Substitutions in an antibody Fv directed at a carbonic anhydrase

The target is a carbonic anhydrase from Gammaproteobacteria.

Target sequence: MYWGDLSSEYALCSSGVNQSPVNIVTDNVIEADLPPLVLNPHISEIDMVNNGHTIQANIKGNNTFTNDAGSFNLLQFHFHAPSEHTIDSKSFPLEVHFVHADQDARLAVIGVMFEVGKSNPELAQMWKDMPEANQSKKMLINALTKVKLLPEKKSYYRLNGSLTTPPCTEGVRWFILKDTIEASQEQIDKFHNVIGTDTNRPTQPINARVILQ

Starting Fv, numbered sequentially within VH and VL: VH: DVQLQESGPSLVKPSQTLSLTCSVTGDSFWYQPWSWIRKFPGNRLEYMGYVYLVRNNLYNPSLKSRISITRDTSKNQYYLDLNSVTTEDTATYYCANLQYDYWGQGTLVTVSA VL: DIVLTQSPATLSVTPGNSVSLSCRASQSVGNLYHWYQQKSHESPRLLIKAASTRDSGIPSRFSGSGSGTDFTLSINSVETEDFGMYFCQQSFFGLSTFGGGTKLEIK

The two are predicted to dock like this:
């Protein structure tokens, strides 16, 4: 869906030049010695919300990641099906976004792609009683490094972009993890059926941006 | 047990800025859309806008040149500033979080010379 | 912007009778529309969420139906406590919007 075409108030969605998501063309990605993502997650209470557009887990606690750009605290994570980012024009069946902010209100998002495969035990727990639209439920989640919502290797594509929903705010630091994780087709279908529609924004022009790896 | 309470002036003169505070008490998840909604004397409701995440505000296009919604999480408060008011801004103002059906009691603001 | 048009503007009813209130959207909102009640001097209160799901504590005489663009709130056997304003609201796209309201009053 092209958000900028639907309302003049979302003009950045159509006029922005650093918009997300993008297609990552691996031949055009520049090799760099990227600093590791250093995560400090904890067991946390989440409020899992169906806001009619996605399932979003709002999170309490001090779950940080640190990179040479700073230290960022996790605010929420949410899902898109099909994926928003593509790699060499390949769309993935599911993508999760871990949305963070630092103390200066700068945003950073870690993105992880799913492949169809084995049932994901964390999604099995989280999505057992998936809330319907405008409902929520609270639960505990283990530290993110100990559950199958992140791949073991944290190597990533690095780019600057935007939020993918209105108002499509730019200045977002994106870290798209290279390795995928698995979810079963049944789990992916369950998410898609609960939301009732595709939840991905179309890919946007890269323009003058550089993607590092 | 989340409660919302509006505070601010009940009378504002035309061309001035209307400033309201919403105090949020109880165990809430503060990185959610937090809204201002007003009810005009003719019983029409208008969604004015929200603050979401740290910098992701969305405003009613009819108000966007005049409205600012901000938040101070250390005080558990968020704010409405509406610039250059006219008598047509006379309304009852509510702070709300529609995801959870949280509403303040509402505060009547009259704009009069 | 998605415009919600409610009809009728005013509905007079004798307690015990049943009524239906209409809300029409200018474009499809799927099932992401909701019904609120507002009595005099009170804040709005959610009645029906996501087209047809009653909120916690809402009496079974309230029901919602419809999808896409045409939505109905039904009240079976109206009680004296039911008089007041009723609003539909959409959460499908962009900034949320409300309908113009239907006033339910005693005949």
């Amino acid at each position: 869906m092209y958000w900028g075409d639907l309302s003049s108030e979302y003009a950045l969605c159509s006029s922005g030049v650093n918009q997300s998501p993008v297609n990552i063309v691996t031949d055009n990605v520049i090799e760099a010695d990227l600093p590791p993502l250093v995560l400090n997650p904890h067991i946390s209470e989440i409020d899992m919300v169906n806001n009619g557009h996605t399932i979003q887990a709002n999170i309490k606690g001090n779950n940080t990641f640190t990179n040479d750009a700073g230290s960022f605290n996790l605010l929420q994570f949410h899902f898109h099906a099909p994926s928003e980012h593509t790699i060499d024009s390949k769309s993935f069946p599911l993508e999760v976004h871990f949305v963070h902010a630092d103390q200066d209100a700068r945003l950073a998002v870690i993105g992880v792609m799913f492949e169809v495969g084995k049932s994901n035990p964390e999604l099995a727990q989280m999505w057992k009683d998936m809330p319907e639209a405008n409902q929520s439920k609270k639960m505990l989640i283990n530290a993110l490094t100990k559950v199958k919502l992140l791949p073991e290797k944290k190597s990533y594509y690095r780019l600057n972009g935007s939020l993918t929903t209105p108002p499509c705010t730019e200045g977002v630091r994106w870290f798209i993890l290279k390795d995928t994780i698995e979810a079963s087709q049944e789990q992916i279908d369950k998410f898609h059926n609960v939301i009732g529609t595709d939840t991905n924004r179309p890919t946007q022009p890269i323009n003058a941006r550089v993607i590092l790896q | 047990d989340v409660q919302l309470q509006e505070s601010g002036p009940s009378l504002v003169k035309p061309s001035q800025t209307l400033s309201l505070t919403c105090s949020v008490t109880g165990d809430s998840f503060w990185y959610q859309p937090w809204s201002w909604i007003r009810k005009f004397p003719g019983n029409r409701l208008e969604y004015m806008g929200y603050v979401y995440l740290v910098r992701n505000n969305l405003y009613n296009p009819s108000l966007k040149s005049r409205i600012s919604i901000t938040r101070d999480t250390s005080k558990n408060q968020y704010y409405l500033d509406l610039n250059s008011v006219t008598t047509e801004d006379t309304a009852t103002y509510y702070c709300a979080n529609l995801q959870y059906d949280y509403w303040g009691q509402g505060t009547l603001v009259t704009v009069s010379a | 912007d998605i415009v919600l048009t409610q009809s009728p503007a005013t509905l007079s009813v004798t307690p015990g009778n049943s009524v239906s209130l209409s809300c029409r959207a200018s474009q499809s909102v799927g099932n992401l529309y909701h019904w609120y009640q507002q009595k005099s001097h009170e804040s709005p209160r959610l009645l029906i969420k996501a087209a047809s799901t009653r909120d916690s504590g809402i009496p079974s005489r309230f029901s919602g139906s419809g999808s896409g663009t045409d939505f109905t709130l039904s009240i079976n056997s109206v009680e004296t406590e039911d008089f007041g304003m009723y609003f539909c609201q959409q959460s499908f796209f962009g900034l949320s919007t409300f309908g113009g309201g239907t006033k339910l009053e005693i005949k």

All structures are models, and all effects on binding are predicted from them rather than measured.

Step 1. VL Gly94Phe is predicted to boost binding greatly. The glycine in CDR-L3 only grazes target Tyr10, whereas phenylalanine packs against target Trp3, Glu9, His53, Thr165 and Pro166 and makes a backbone hydrogen bond to Glu9. Its ring probably fills a vacant space among aromatic and proline side chains, outweighing some packing lost by VH Phe29, VH Tyr100 and VL Phe93. This variant becomes the working design.

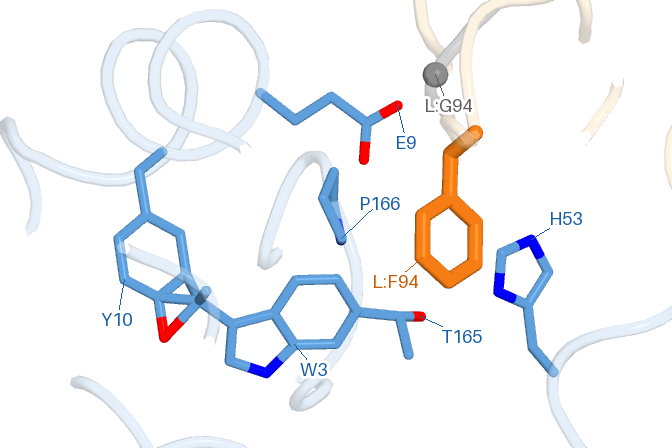
VL Gly94Phe, with the old residue gray, the new orange, and target residues including Trp3, His53 and Pro166 blue. These views use one predicted model apiece and draw its polar contacts as dashes; some don't hold up in repeat predictions, and the text doesn't count them.

Step 2. Together, VH Val54Ile and VL Phe92Trp leave predicted binding essentially unchanged. In CDR-H2, isoleucine rests on target Ala105 just as valine does. In CDR-L3, tryptophan gives up the phenylalanine's packing on target Met1 and backbone hydrogen bond to His53, which it merely brushes. The extra bulk brings no evident benefit, and neither substitution is kept.

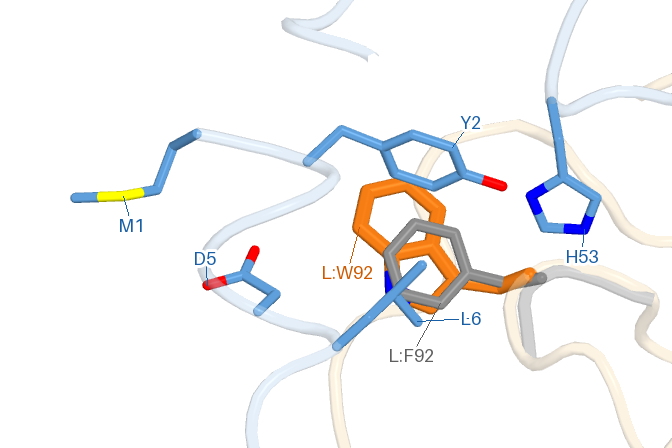
VL Phe92Trp near target Met1, Leu6 and His53.

Step 3. With VL Phe93Val, binding is predicted to stay about level. Phenylalanine packs against target Leu6 and Glu9, while the smaller valine hardly reaches Leu6 and Tyr10, and VL Phe92 loses target Met1. This packing therefore seems to contribute little. The working design stands.

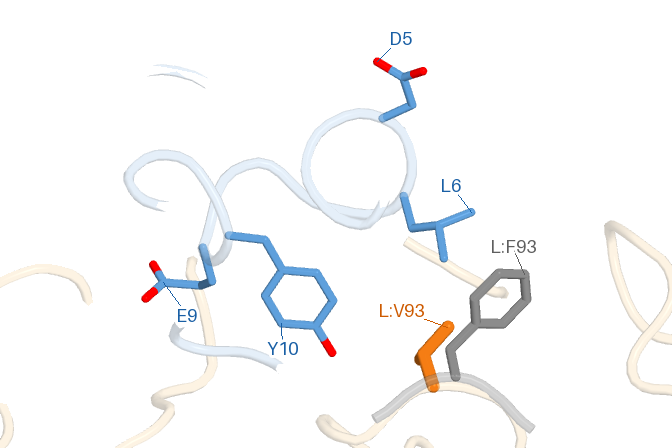
VL Phe93Val near target Leu6, Glu9 and Tyr10.

Step 4. VH Leu53Ile is predicted to diminish binding. This CDR-H2 side chain shifts its packing from target Leu163 to Leu107. Because the two isomers are similarly hydrophobic, shape is the likely cause: branching next to the backbone may keep isoleucine from reaching Leu163. Leucine stays.

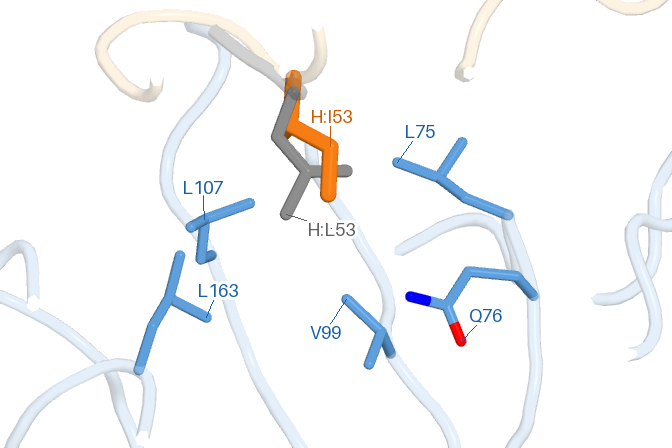
VH Leu53Ile among target Val99, Leu107 and Leu163.

Step 5. VL Phe93His has little predicted effect on binding. Like valine, histidine trades packing on target Leu6 and Glu9 for glancing contact with Leu6 and Tyr10. Elsewhere, VH Pro61 gains packing on target Glu9, and VH Tyr100 on target Asp47 and Val49. The position appears to tolerate a polar ring, but phenylalanine is retained.

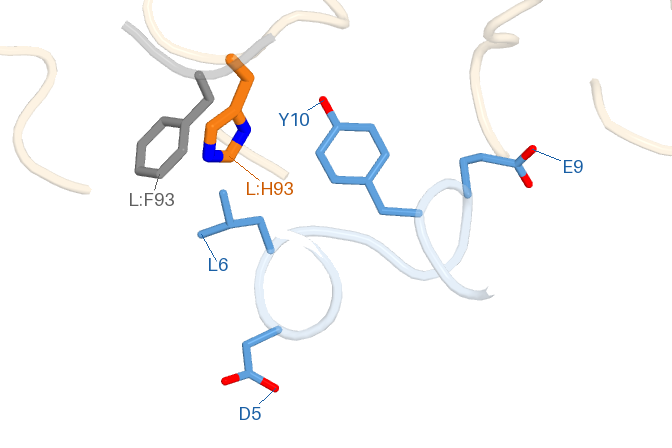
VL Phe93His beside target Leu6, Glu9 and Tyr10.

Step 6. For VL Leu32Asp, the prediction is sharply diminished binding. The CDR-L1 leucine lies against target Gly52, whereas aspartate scarcely meets Gly52 or Ala133, and VL Lys49 loses its packing on target Asn134. A carboxylate is costly to shield from water and finds no charged partner here, which may explain why leucine suits the site better. The substitution is discarded.

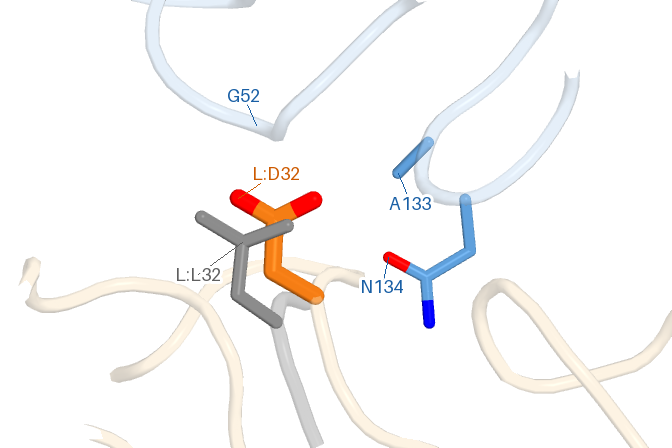
VL Leu32Asp near target Gly52, Ala133 and Asn134.

Step 7. Combining VH Tyr52Ile, VH Arg55Ala and VL Phe93Trp is predicted to diminish binding severely. In CDR-H2, Ile52 has no stable contact to replace the tyrosine's hydrogen bonds to target Gln56 and Gln76, and Ala55, like the arginine, only skims the target. VL Trp93 packs against target Trp3 and Leu6, while VH Val54 moves from target Ala105 to Leu75 and Leu107. The disturbance of CDR-H2 may be responsible, but no substitution is isolated, and none is kept.

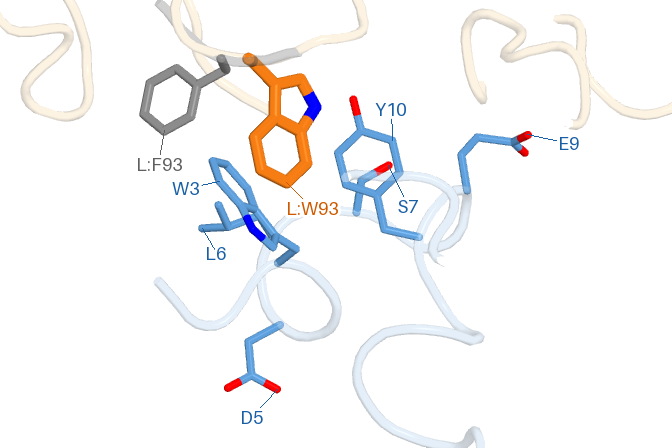
VL Phe93Trp near target Trp3, Leu6 and Glu9.

Step 8. VH Phe29Lys, VH Tyr100His and VL Gln27Phe are jointly predicted to diminish binding. In CDR-H1, Lys29 forms a salt bridge with target Asp47 but surrenders the phenylalanine's packing across Asp47, Asn58, Ile59 and Lys60. In CDR-H3, His100 preserves the hydrogen bond to target Asp47, while VL Phe27 in CDR-L1 finds no lasting contact. One ion pair may be poor compensation for broad ring packing, although the three effects cannot be separated. The working design is unchanged.

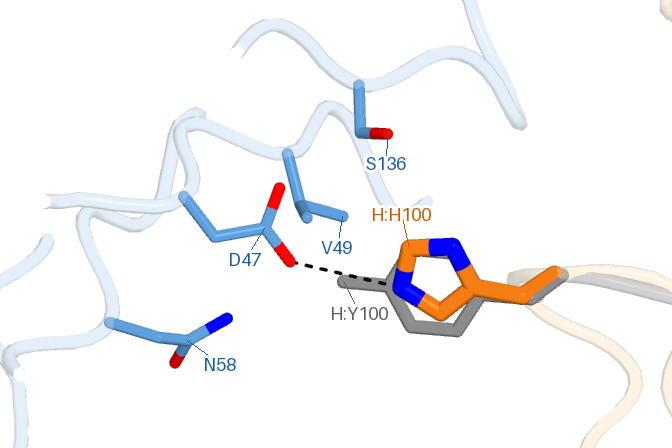
VH Tyr100His near target Asp47, Val49 and Ser136.

Step 9. VL Phe94Glu is expected to diminish binding greatly. Glutamate packs only against target Tyr10 and Pro166, losing Trp3, Glu9, His53 and Thr165 along with the backbone hydrogen bond. It also brings negative charge near target Glu9, into a site that seems to prefer a nonpolar ring. Phenylalanine remains.

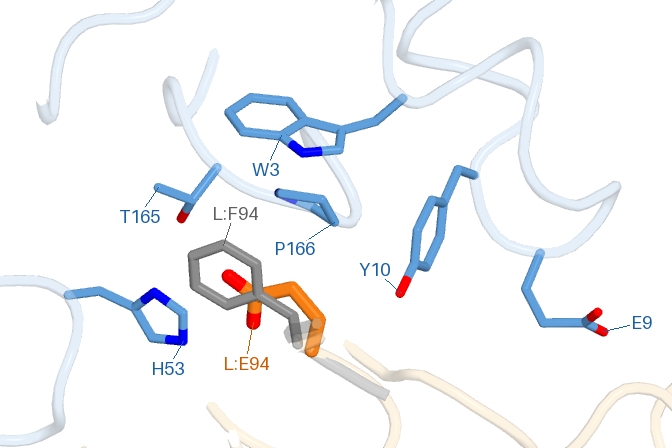
VL Phe94Glu amid target Trp3, Glu9, Tyr10 and Pro166.

Step 10. When VH Tyr52Arg, VL Ser91Glu and VL Phe94His are made together, predicted binding is drastically diminished. The variant cannot be placed reliably on the target, so new contacts cannot explain the result. The replaced residues supply hydrogen bonds to target Gln56 and Gln76 (VH Tyr52), a backbone hydrogen bond to target His53 (VL Ser91) and extensive packing (VL Phe94). All three are retained.

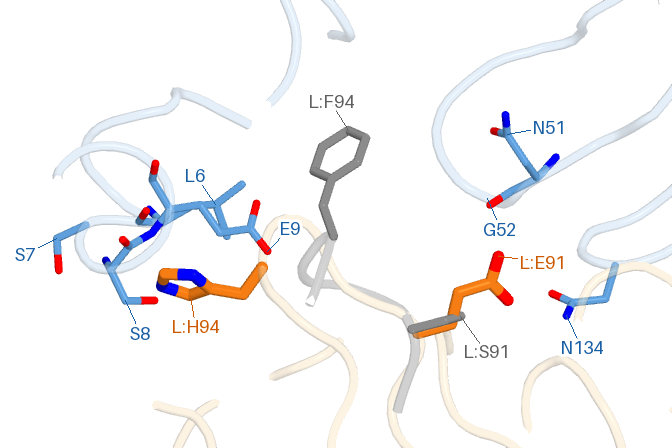
VL Phe94His and Ser91Glu, laid onto the earlier design's pose, with target residues including Glu9, Asn51 and Gly52.

Step 11. VL Phe94Thr is predicted to diminish binding. Of the phenylalanine's target partners, threonine holds only Pro166. It seems too short to span the site, and its neutrality may explain why it costs less than glutamate. The working design keeps phenylalanine.

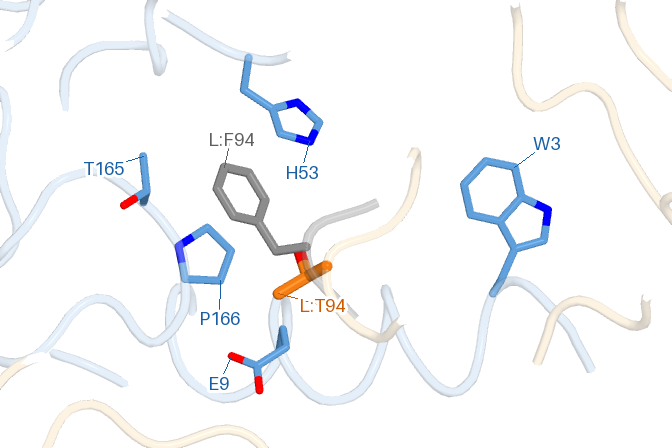
VL Phe94Thr near target Trp3, His53 and Pro166.

Step 12. With VH Tyr50Glu, binding is predicted to diminish steeply. The CDR-H2 tyrosine hydrogen-bonds to the backbone of target Pro166, whereas glutamate makes no persistent contact, and VH Tyr52 also loses its bond to target Gln76. A carboxylate cannot donate a hydrogen bond to a backbone carbonyl, and the missing ring may unsettle its neighbours. The substitution is dropped.

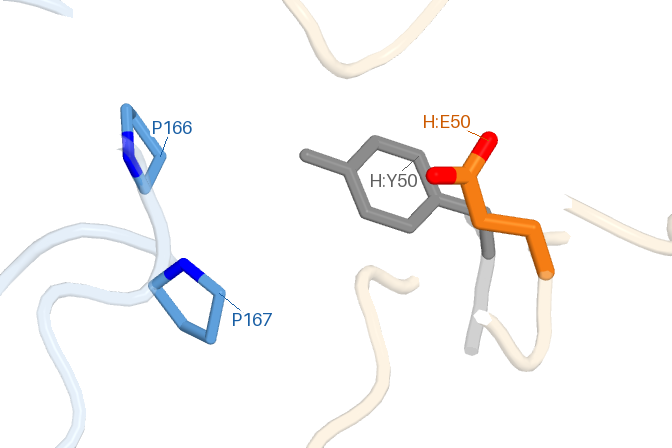
VH Tyr50Glu beside target Pro166 and Pro167.

Step 13. As a set, VH Tyr52Trp, VH Gln99Leu and VL Gly30Arg are predicted to boost binding. In CDR-H3, Leu99 turns the glutamine's faint contacts into packing on target Val49, Asn51 and Asn134. In CDR-L1, where glycine has no steady partner, Arg30 hydrogen-bonds to the backbones of target Gly52 and Ile195 and packs against Thr197. These gains plausibly outweigh the loss of the VH Tyr52 hydrogen bonds to target Gln56 and Gln76, and of the VL Ser91 bond to target His53. Individual credit is unresolved, and all three enter the working design.

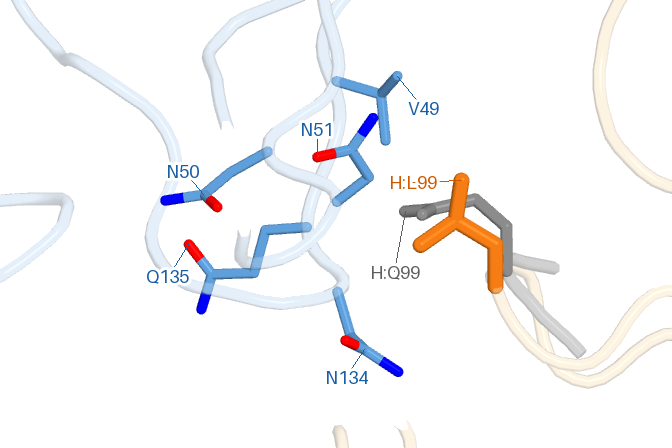
VH Gln99Leu among target Val49, Asn51 and Asn134.

Step 14. Pairing VH Phe29Thr with VH Asn56Leu is predicted to diminish binding. Threonine retains none of the ring's packing on target Asp47, Asn58, Ile59 and Lys60. In CDR-H2, Leu56 exchanges a hydrogen bond to target Thr169 for packing on Leu107 and Leu163. As in step 8, the decline accompanies removal of VH Phe29, which suggests without proving that the ring matters. Neither substitution is carried forward.

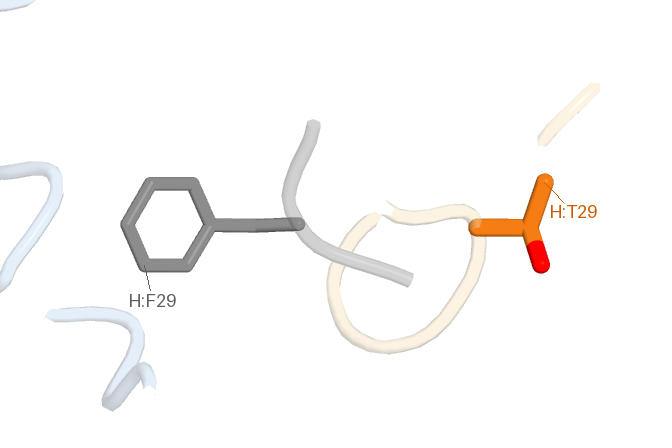
VH Phe29Thr, with the old binder laid onto the new pose and no target residue close enough to be drawn.

Step 15. VH Val54Pro with VL Phe92Asp is predicted to boost binding. VH Val54 has no stable contact in the working design, whereas proline packs against target Leu75 and Ala105. Nearby, VH Leu53 gains packing on target Val99 and Leu163, and VH Tyr31 a backbone hydrogen bond to target Gln56. VL Asp92 loses packing on target Met1 and His53 but keeps the backbone bond to His53. Proline may stiffen CDR-H2 in a fitting shape, though its share is untested. Both substitutions are kept.

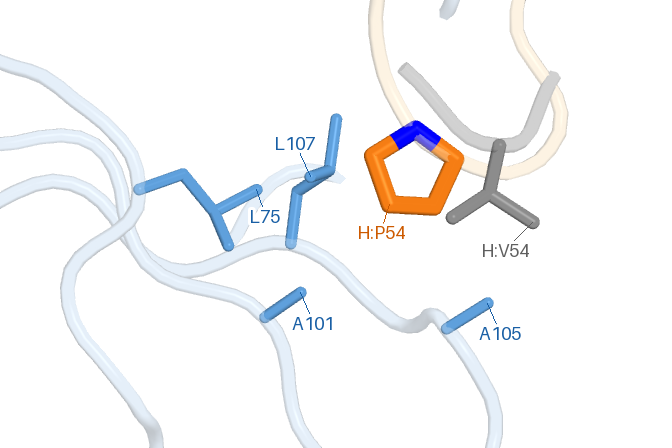
VH Val54Pro near target Leu75, Ala101, Ala105 and Leu107.

The best design overall carries VH Tyr52Trp, Val54Pro and Gln99Leu with VL Gly30Arg, Phe92Asp and Gly94Phe. Its interface is modelled with confidence, and it is predicted to bind far more strongly than the starting Fv.

Final sequence: VH: DVQLQESGPSLVKPSQTLSLTCSVTGDSFWYQPWSWIRKFPGNRLEYMGYVWLPRNNLYNPSLKSRISITRDTSKNQYYLDLNSVTTEDTATYYCANLLYDYWGQGTLVTVSA VL: DIVLTQSPATLSVTPGNSVSLSCRASQSVRNLYHWYQQKSHESPRLLIKAASTRDSGIPSRFSGSGSGTDFTLSINSVETEDFGMYFCQQSDFFLSTFGGGTKLEIK

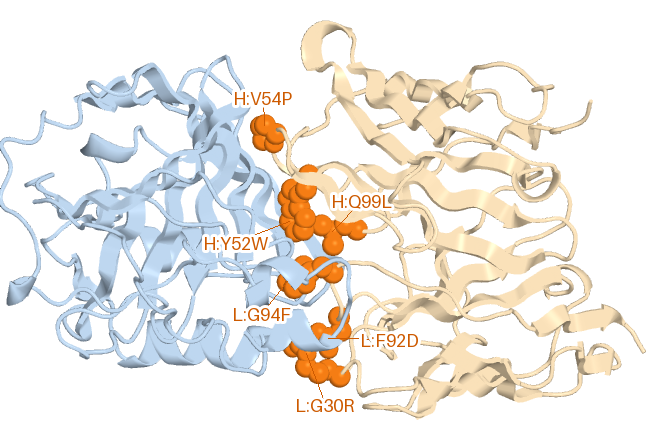
The final complex, with the target pale blue, the binder pale orange and side chains that differ from the start as orange spheres.

For this target, the predictions most clearly favor phenylalanine at VL 94, against target Trp3, His53, Thr165 and Pro166. Single substitutions also support tyrosine at VH 50, by target Pro166; leucine at VH 53, on target Leu163; and leucine at VL 32, over target Gly52. Evidence from combined substitutions points more tentatively to an aromatic ring at VH 29 across the target's Asp47 and Asn58 strands, proline at VH 54 by target Leu75, leucine at VH 99 by target Asn51, and arginine at VL 30 reaching the target backbone. VL 92 and 93 appear more permissive. The predictions disfavor acidic side chains at VL 32, VL 94 and VH 50, a small residue at VL 94, and isoleucine at VH 53.